Designing a nanobody against a Streptomyces nucleic acid-binding protein

How does a binder grip a helical surface on which charged and oily side chains lie side by side? This site, on a nucleic acid-binding protein from Streptomyces, mixes acidic and basic groups with small and hydrophobic residues. Covering it means shielding the nonpolar parts from water without leaving buried charges short of partners.

Target sequence: MATTYDFPSDLRAGQEELHQVRAELSALLKRLPWSVAPLDGFSDTEGWRPVERPASPGWTEDEQAEVEKLRRREHELAVFVTGHRFWAEVEAGERVEARMRLKHEPPPEP

Starting nanobody (VHH) sequence: QVQLQESGGGLVQAGGSLRLSCAASERTSSIYRMGWFRQGPGKEREFAAAIFWKGGSTYYADSVKGRFTISRDNDKNTVYLQMNSLKPDDTAVYYCAAADLYSPPDFFGPKGFNYWGQGTQVTVSS

This is the structural model for those sequences.
Amino acid sequence: MATTYDFPSDLRAGQEELHQVRAELSALLKRLPWSVAPLDGFSDTEGWRPVERPASPGWTEDEQAEVEKLRRREHELAVFVTGHRFWAEVEAGERVEARMRLKHEPPPEP
Amino acid sequence: QVQLQESGGGLVQAGGSLRLSCAASERTSSIYRMGWFRQGPGKEREFAAAIFWKGGSTYYADSVKGRFTISRDNDKNTVYLQMNSLKPDDTAVYYCAAADLYSPPDFFGPKGFNYWGQGTQVTVSS
């Protein structure tokens, strides 16, 4: 029979915010140039493996600050979720499944 | 800087209904939760309900679950608390609150919310 977990409300809330912060961070990183620092492009098609690297304008100070803010929050929420006292109440052999069930409890809107 | 303004409080008979509103001063991409707290006479401020702004999930204190409904209107930048089946014990000042990325993960305590309205009185008579 499938085990049903009664996750505490604060653990559910922490997981939901963690998911949303991760989604925002991922979306932001996809919009940003591939490097933080400005870098010239490079192309070497004559070597053993051709290498091509586009130029990058780097990130602005505001962009860097926004990523830092989201990473700080992601870390804080990850610590809150993984360090929650609820996990000590779950049988050791079931903790991986319980963590997976928490991650799939009502997802934030896509 | 976010400013919150509550409205809709008042006097109502037991069994009646009220709808509270909380308007935020501007659209805020950094707000992650909004909610309602209440403080009855001689009591500490306590959590009533919260809504996650980006995901829409709702959370309620056990004392109001099934009677209160929190909702939002993204177009008006407004959160509502529909209060049904009101009891004299629901008499309190109701405060709107909001949390951003700097708010601690105390999701149902006042320490977890950085922004507060001034409160609106709800009085439920016998």

All structures and outcomes here come from a structural model and remain unverified by measurement. Residues are numbered sequentially along each chain, not by an antibody scheme. Each step mutates the template, meaning the best nanobody so far, and is compared with it. Residues belong to the nanobody unless assigned to the target.

Step 1. Q: True or false: the F52S, G55S variant is predicted to bind less tightly than the template. A: False; predicted binding is roughly equal. In CDR2, the F52 ring lies against target A13, E16 and E17. Serine gives up that cover but hydrogen-bonds to target Q20, while S55 bonds to target E16, which glycine only grazes. The polar gains may offset the lost packing. The template stays.

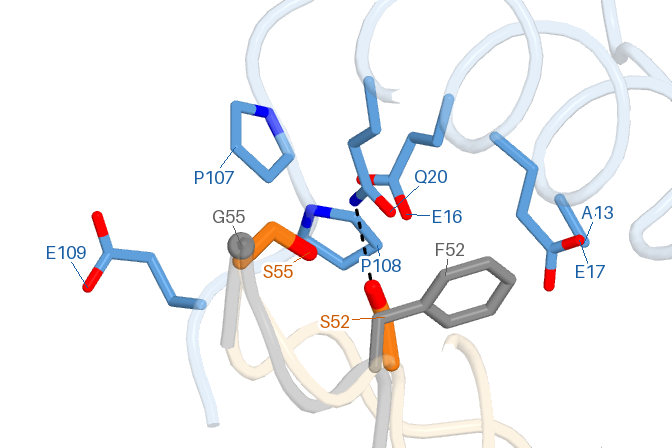
F52S and G55S near target A13, E16, E17 and Q20, with old side chains gray, new ones orange and target residues blue. Only one of the repeated predictions is pictured each time, with dashes for its possible hydrogen bonds; a bond that most other predictions lack is treated as absent in the text.

Step 2. Q: R33Q with Y102F: keep or toss? A: Toss; predicted binding worsens sharply, and the model cannot place the variant reliably. R33 in CDR1 forms a salt bridge with target E17, despite lying near the like-charged target R73, and Y102 in CDR3 rests on target K69. Losing the salt bridge is a plausible cause, but the missing tyrosine hydroxyl cannot be ruled out.

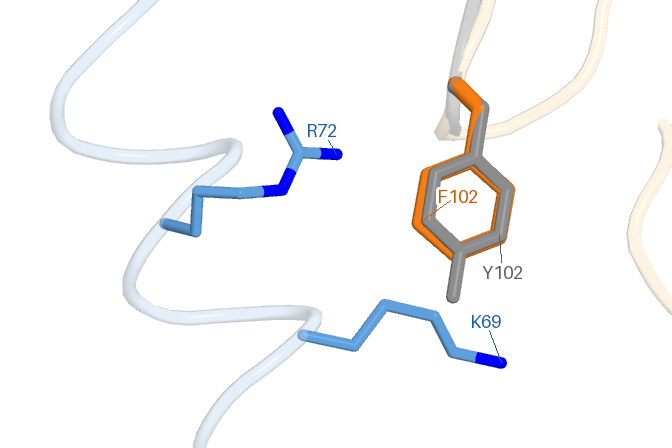
Y102F beside target K69 and R72, with the variant laid onto the template's pose.

Step 3. Q: Is the K54R variant worth pursuing? A: Not for binding, which is predicted to be about unchanged. K54 in CDR2 leans on target E24 and forms a salt bridge with it. Arginine keeps the bridge, so the two positive side chains seem to do much the same job. K54 stays.

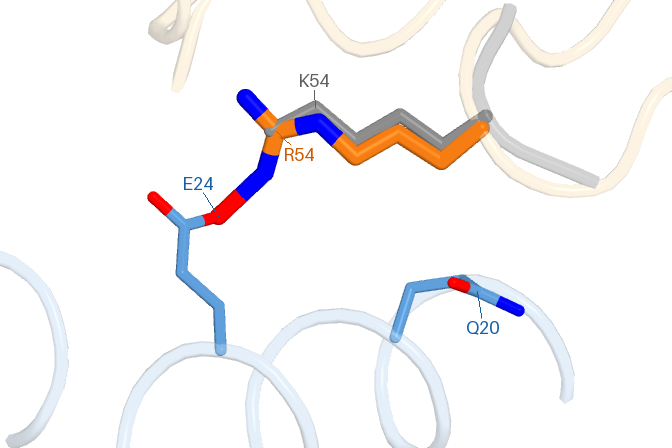
K54R beside target Q20 and E24.

Step 4. Q: True or false: Y32L with F107R weakens predicted binding. A: True, and severely, with no dependable placement on the target. In the template, Y32 in CDR1 covers target E17 and V21 and hydrogen-bonds to target E24. F107 in CDR3 nestles among target D10, A13, G14, E17 and F80. Both rings go at once, so this step cannot apportion the damage.

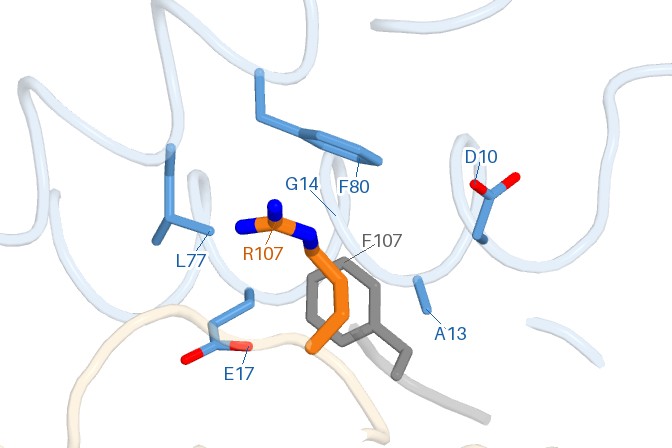
F107R among target D10, A13, G14, E17, L77 and F80.

Step 5. Q: F52Y: keep or toss? A: Toss; modelled binding worsens. Tyrosine keeps the ring's contacts with target A13, E16 and E17 and adds a hydrogen bond to that last glutamate, while L101 loses touch with target K69. The contacts do not clearly explain the decline. Perhaps the new bond fails to repay the cost of stripping water from the hydroxyl.

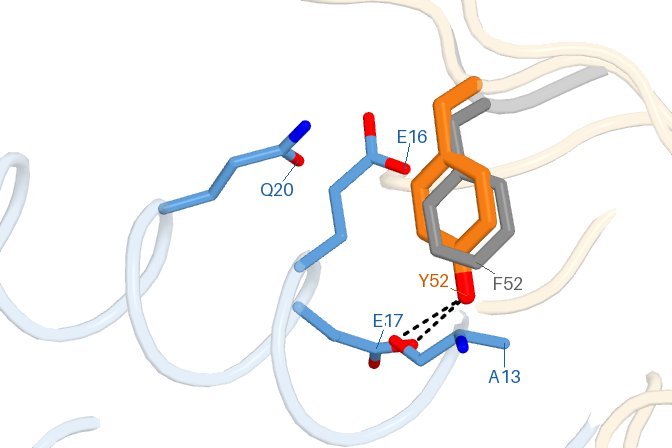
F52Y beside target A13, E16, E17 and Q20.

Step 6. Q: Is the F108E variant worth pursuing? A: No, it is predicted to bind far worse, and its position on the target becomes uncertain. F108 in CDR3 lies over target S9 and D10. Glutamate removes a broad nonpolar face and would bring a negative charge up to that aspartate, and both effects probably hurt.

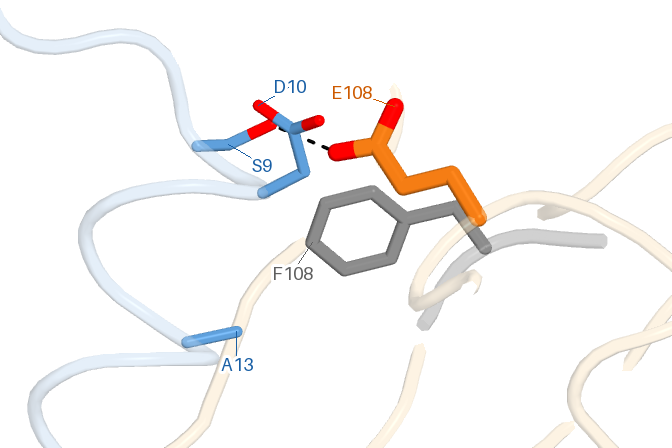
F108E beside target S9, D10 and A13.

Step 7. Q: True or false: the D100L variant is expected to bind less tightly than the template. A: True, it is expected to bind less tightly. D100 in CDR3 only brushes target R73, and leucine finds no lasting contact. Next door, L101 gains a backbone hydrogen bond to target R73 but leaves target K69. The aspartate may help by offsetting nearby positive charge or by shaping the loop.

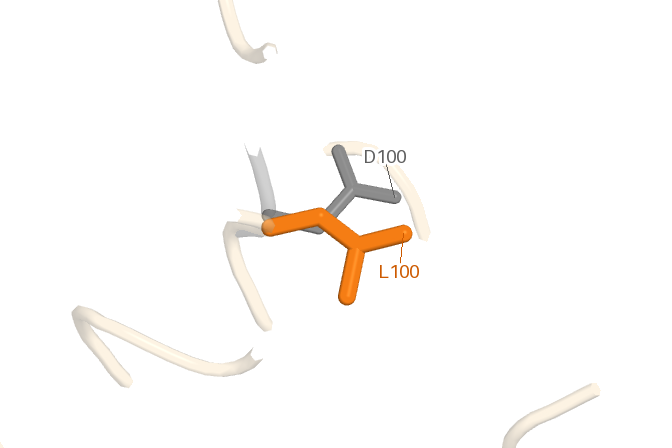
D100L, with no target residue close enough to be drawn.

Step 8. Q: P105Y with F107Y: keep or toss? A: Toss; computed binding worsens. P105 in CDR3 touches target E76 and F80, and tyrosine extends this to target R73 and L77 while hydrogen-bonding to target E76. Y107 keeps most of the phenylalanine's contacts but meets target E17 through a hydrogen bond instead of packing. The richer contacts do not account for the loss, and neither mutation can be singled out.

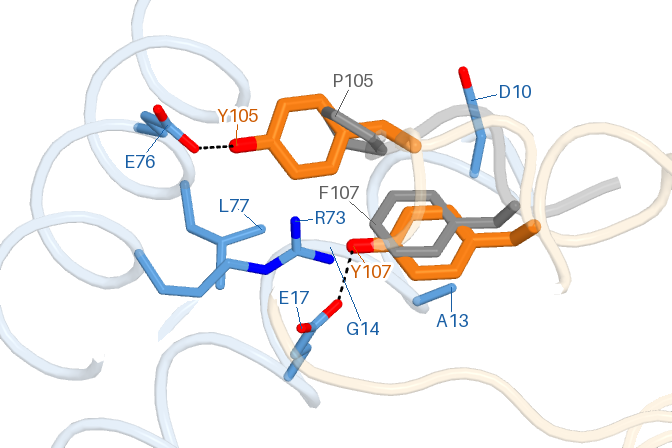
P105Y and F107Y with target D10, A13, G14, E17, R73, E76 and L77.

Step 9. Q: Is the S29L variant worth pursuing? A: Not for binding; the prediction hardly moves. S29 in CDR1 only skims target E24, and leucine makes no persistent contact. A hydrophobic side chain presumably gains nothing where it has no surface to bury. S29 stays.

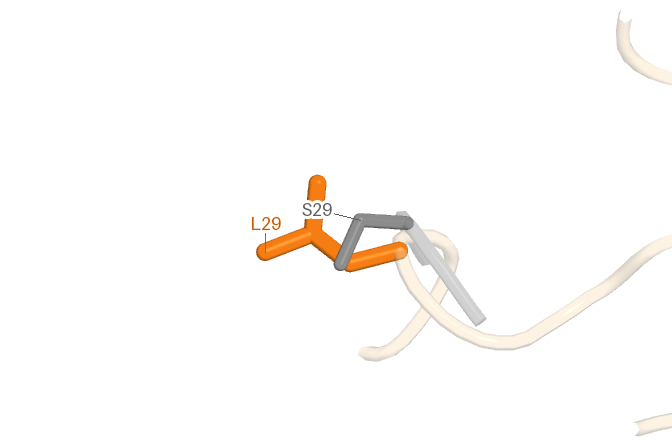
S29L, with no target residue near enough to appear.

Step 10. Q: True or false: P105L loosens predicted binding. A: False; the variant is predicted to bind more tightly and becomes the template. Where proline reaches target E76 and F80, leucine also reaches target R73 and L77, and L101 gains a backbone hydrogen bond to that arginine. Leucine probably suits this patch of hydrophobic residues and long side-chain stems. Tyrosine reaches the same residues in step 8, so fit may matter more than reach, though F107Y clouds the comparison.

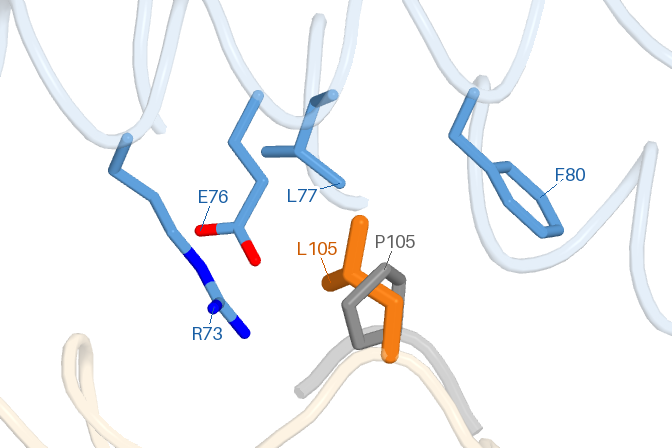
P105L against target R73, E76, L77 and F80.

Step 11. Q: T58H with F108I: keep or toss? A: Toss; predicted binding worsens. At position 58 in CDR2, histidine, like threonine, only grazes the target's tail at P108, E109 and P110. The nanobody's I108 fails to hold the contact that phenylalanine makes with target S9 and D10. That loss is the likelier cause and agrees with step 6, although it is not isolated here.

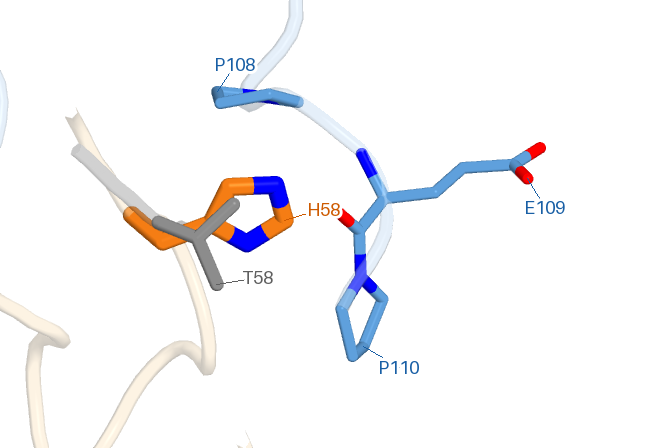
T58H near target P108, E109 and P110.

Step 12. Q: Is the S29D variant worth pursuing? A: Not for binding, which is about the same in the model. Serine's faint touch on target E24 disappears, and aspartate finds no regular partner. Together with step 9, this suggests that position 29 lies outside the working interface. The template is unchanged.

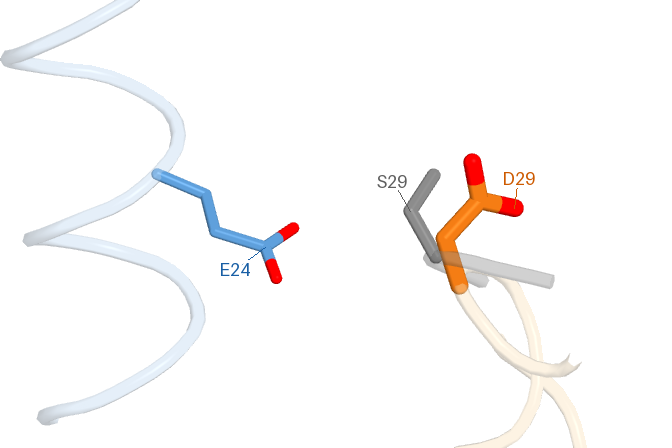
S29D near target E24.

Step 13. Q: True or false: the K54H, S57F variant is predicted to bind less tightly than the template. A: False; predicted binding improves, and both mutations join L105 in the new template. H54 gives up lysine's salt bridge with target E24 to lie against target H19 and Q20, with a backbone hydrogen bond to the latter. F57, also in CDR2, trades serine's hydrogen bond to target E16 for a ring spread over target R12, A13 and E16. CDR1 engages more closely too: S30 hydrogen-bonds to target E24, Y32 presses against it, and the I31 backbone bonds to target Q20. F52, Y59 and L105 each shed some packing. The closer fit of both loops probably outweighs these losses, but the credit belongs to the pair.

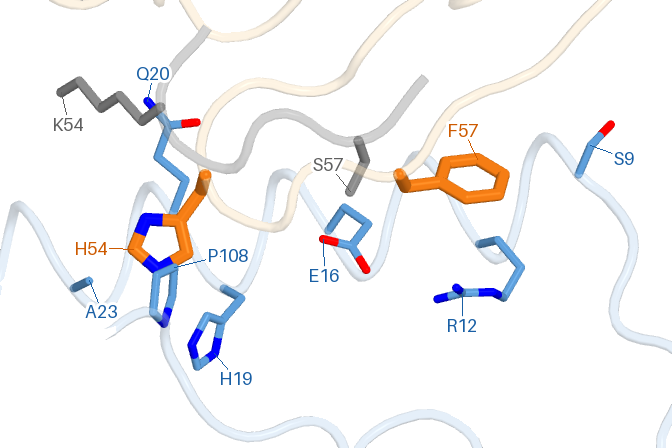
K54H and S57F with target R12, E16, H19, Q20 and A23.

Step 14. Q: Y32L with G55S: keep or toss? A: Toss; modelled binding worsens. Y32 now spans target E17, Q20, V21 and E24. Leucine keeps target E17 and Q20 and touches target R73, but loses the rest, including the hydrogen bond to target E24. S55 bonds to target E16, yet H54 slips off target H19 and F57 off target A13. Either mutation could be responsible.

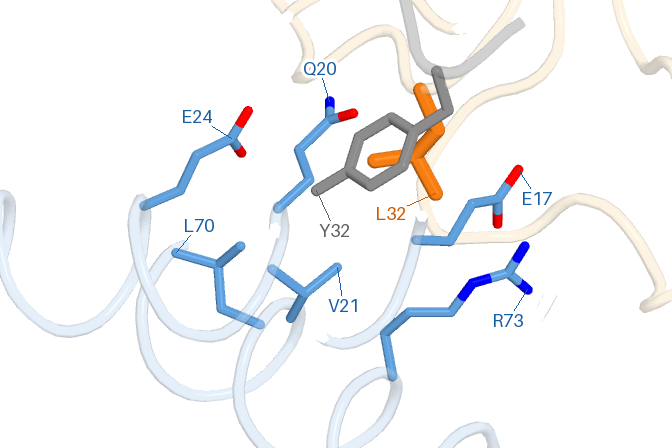
Y32L among target E17, Q20, V21, E24 and R73.

Step 15. Q: Is G55S alone worth pursuing? A: No, it is predicted to bind far worse. Serine again hydrogen-bonds to target E16, but H54 leaves target H19, and the backbones of I31 and H54 both lose their bonds to target Q20. Glycine allows backbone angles that other residues resist, which the loop carrying H54 and F57 may need. That would fit the tolerance of G55S in step 1, on the earlier loop and alongside F52S. Why the loss is milder in step 14 is unclear.

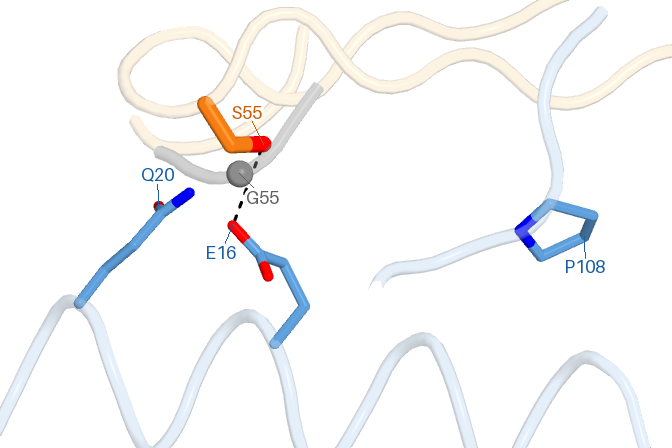
G55S near target E16, Q20 and P108.

Step 16. Q: True or false: F52S with H54R weakens predicted binding. A: True, by a large margin. S52 abandons the ring's hold on target A13 and E17 and merely brushes target E16. R54 restores a salt bridge to target E24 but loses target H19 and the backbone bond to target Q20, and the CDR1 gains of step 13 vanish. Both substitutions are tolerated on the starting design, in steps 1 and 3, so the harm may lie in undoing the newer arrangement.

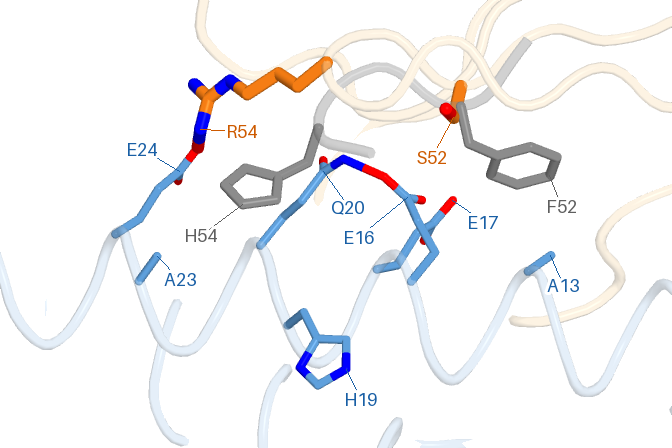
F52S and H54R with target A13, E16, E17, H19, Q20 and E24.

Step 17. Q: F107R alone: keep or toss? A: Toss; predicted binding falls steeply, and no trustworthy pose emerges. Small target residues A13 and G14 leave room for the F107 ring, with target F80 alongside. Arginine might seem to suit the flanking target D10 and E17, but this hollow apparently needs a nonpolar occupant. This mutation could be enough to explain step 4.

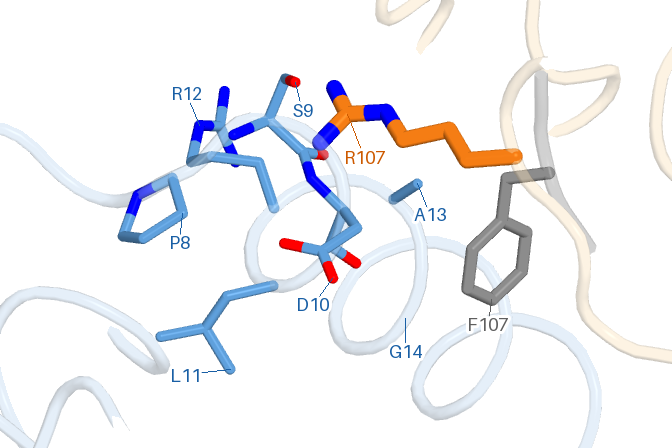
F107R near target D10, A13 and G14, with the variant laid onto the template's pose.

Step 18. Q: Is the Y32L, T58P variant worth pursuing? A: No, its expected binding is much worse. L32 retains only target E17, S30 loses its bond to target E24, and F57 leaves target A13. T58 has no stable contact, and proline just grazes target P108. Proline may distort the backbone beside F57, but its effect cannot be separated from that of Y32L.

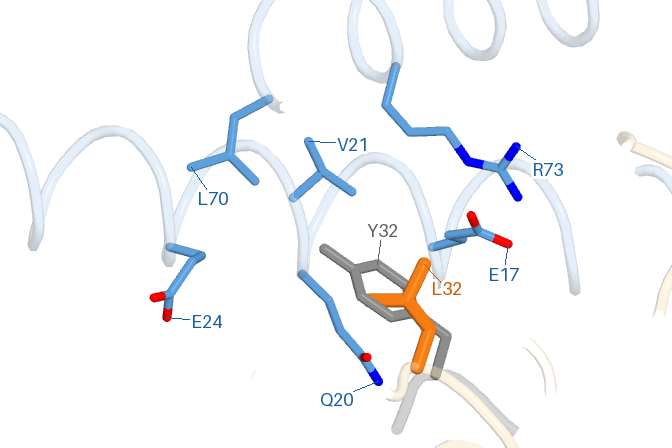
Y32L with target E17, Q20, V21 and E24.

Step 19. Q: True or false: the S29D, Y32L variant is predicted to bind less tightly than the template. A: False; predicted binding is about level, and the template stays. D29 sits near the like-charged target E66. L32 holds target E17 and Q20 while giving up target V21 and E24, hydrogen bond included. Since S29D is neutral in step 12, leucine appears tolerable at position 32, which shifts suspicion toward its partners in steps 4, 14 and 18.

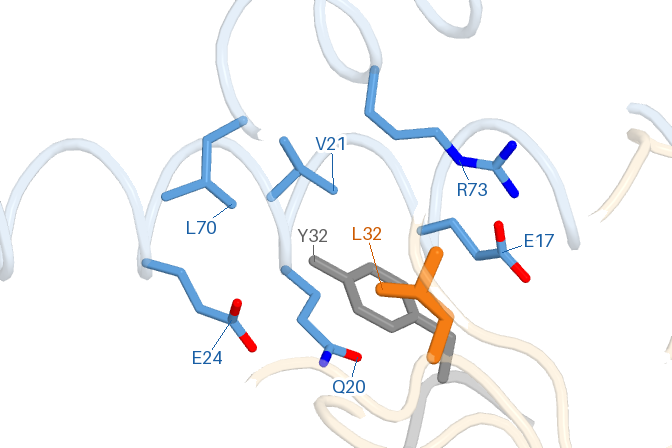
Y32L beside target E17, Q20, V21, E24 and R73.

The best design overall is the template from step 13, carrying K54H, S57F and P105L. It is predicted to bind far better than the starting nanobody, and the model is confident of its interface.

Final sequence: QVQLQESGGGLVQAGGSLRLSCAASERTSSIYRMGWFRQGPGKEREFAAAIFWHGGFTYYADSVKGRFTISRDNDKNTVYLQMNSLKPDDTAVYYCAAADLYSPLDFFGPKGFNYWGQGTQVTVSS

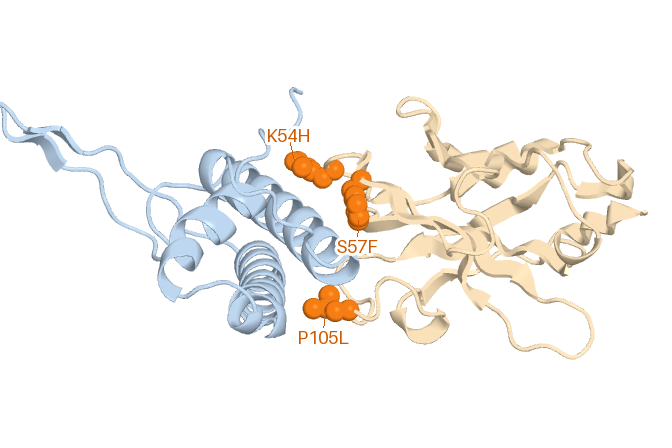
The whole final complex, with the target pale blue, the nanobody pale orange and the side chains that differ from the start as orange spheres.

What does this target want? The predictions favor nonpolar cover from CDR3: phenylalanine at 107 over target A13, G14 and F80, phenylalanine at 108 over target S9 and D10, and leucine at 105 against target R73, E76 and L77. L101, Y102 and S103 also contact target K69 or R73, and D100 is better kept than replaced by leucine.

In CDR2, they favor H54 and F57 together along the target helix from R12 to Q20, with glycine at 55 and phenylalanine rather than tyrosine at 52. In CDR1, R33 is worth retaining opposite target E17, though it is never changed alone. Y32 makes broad contact but seems replaceable by leucine, and position 29 offers little.

The predictions argue against charge at 107 or 108, serine at 55 once H54 and F57 are present and, less certainly, isoleucine at 108 or proline at 58. Despite the site's many charges, they favor close packing and backbone hydrogen bonds to target Q20 and R73 over extra polar side-chain contacts that disturb that fit.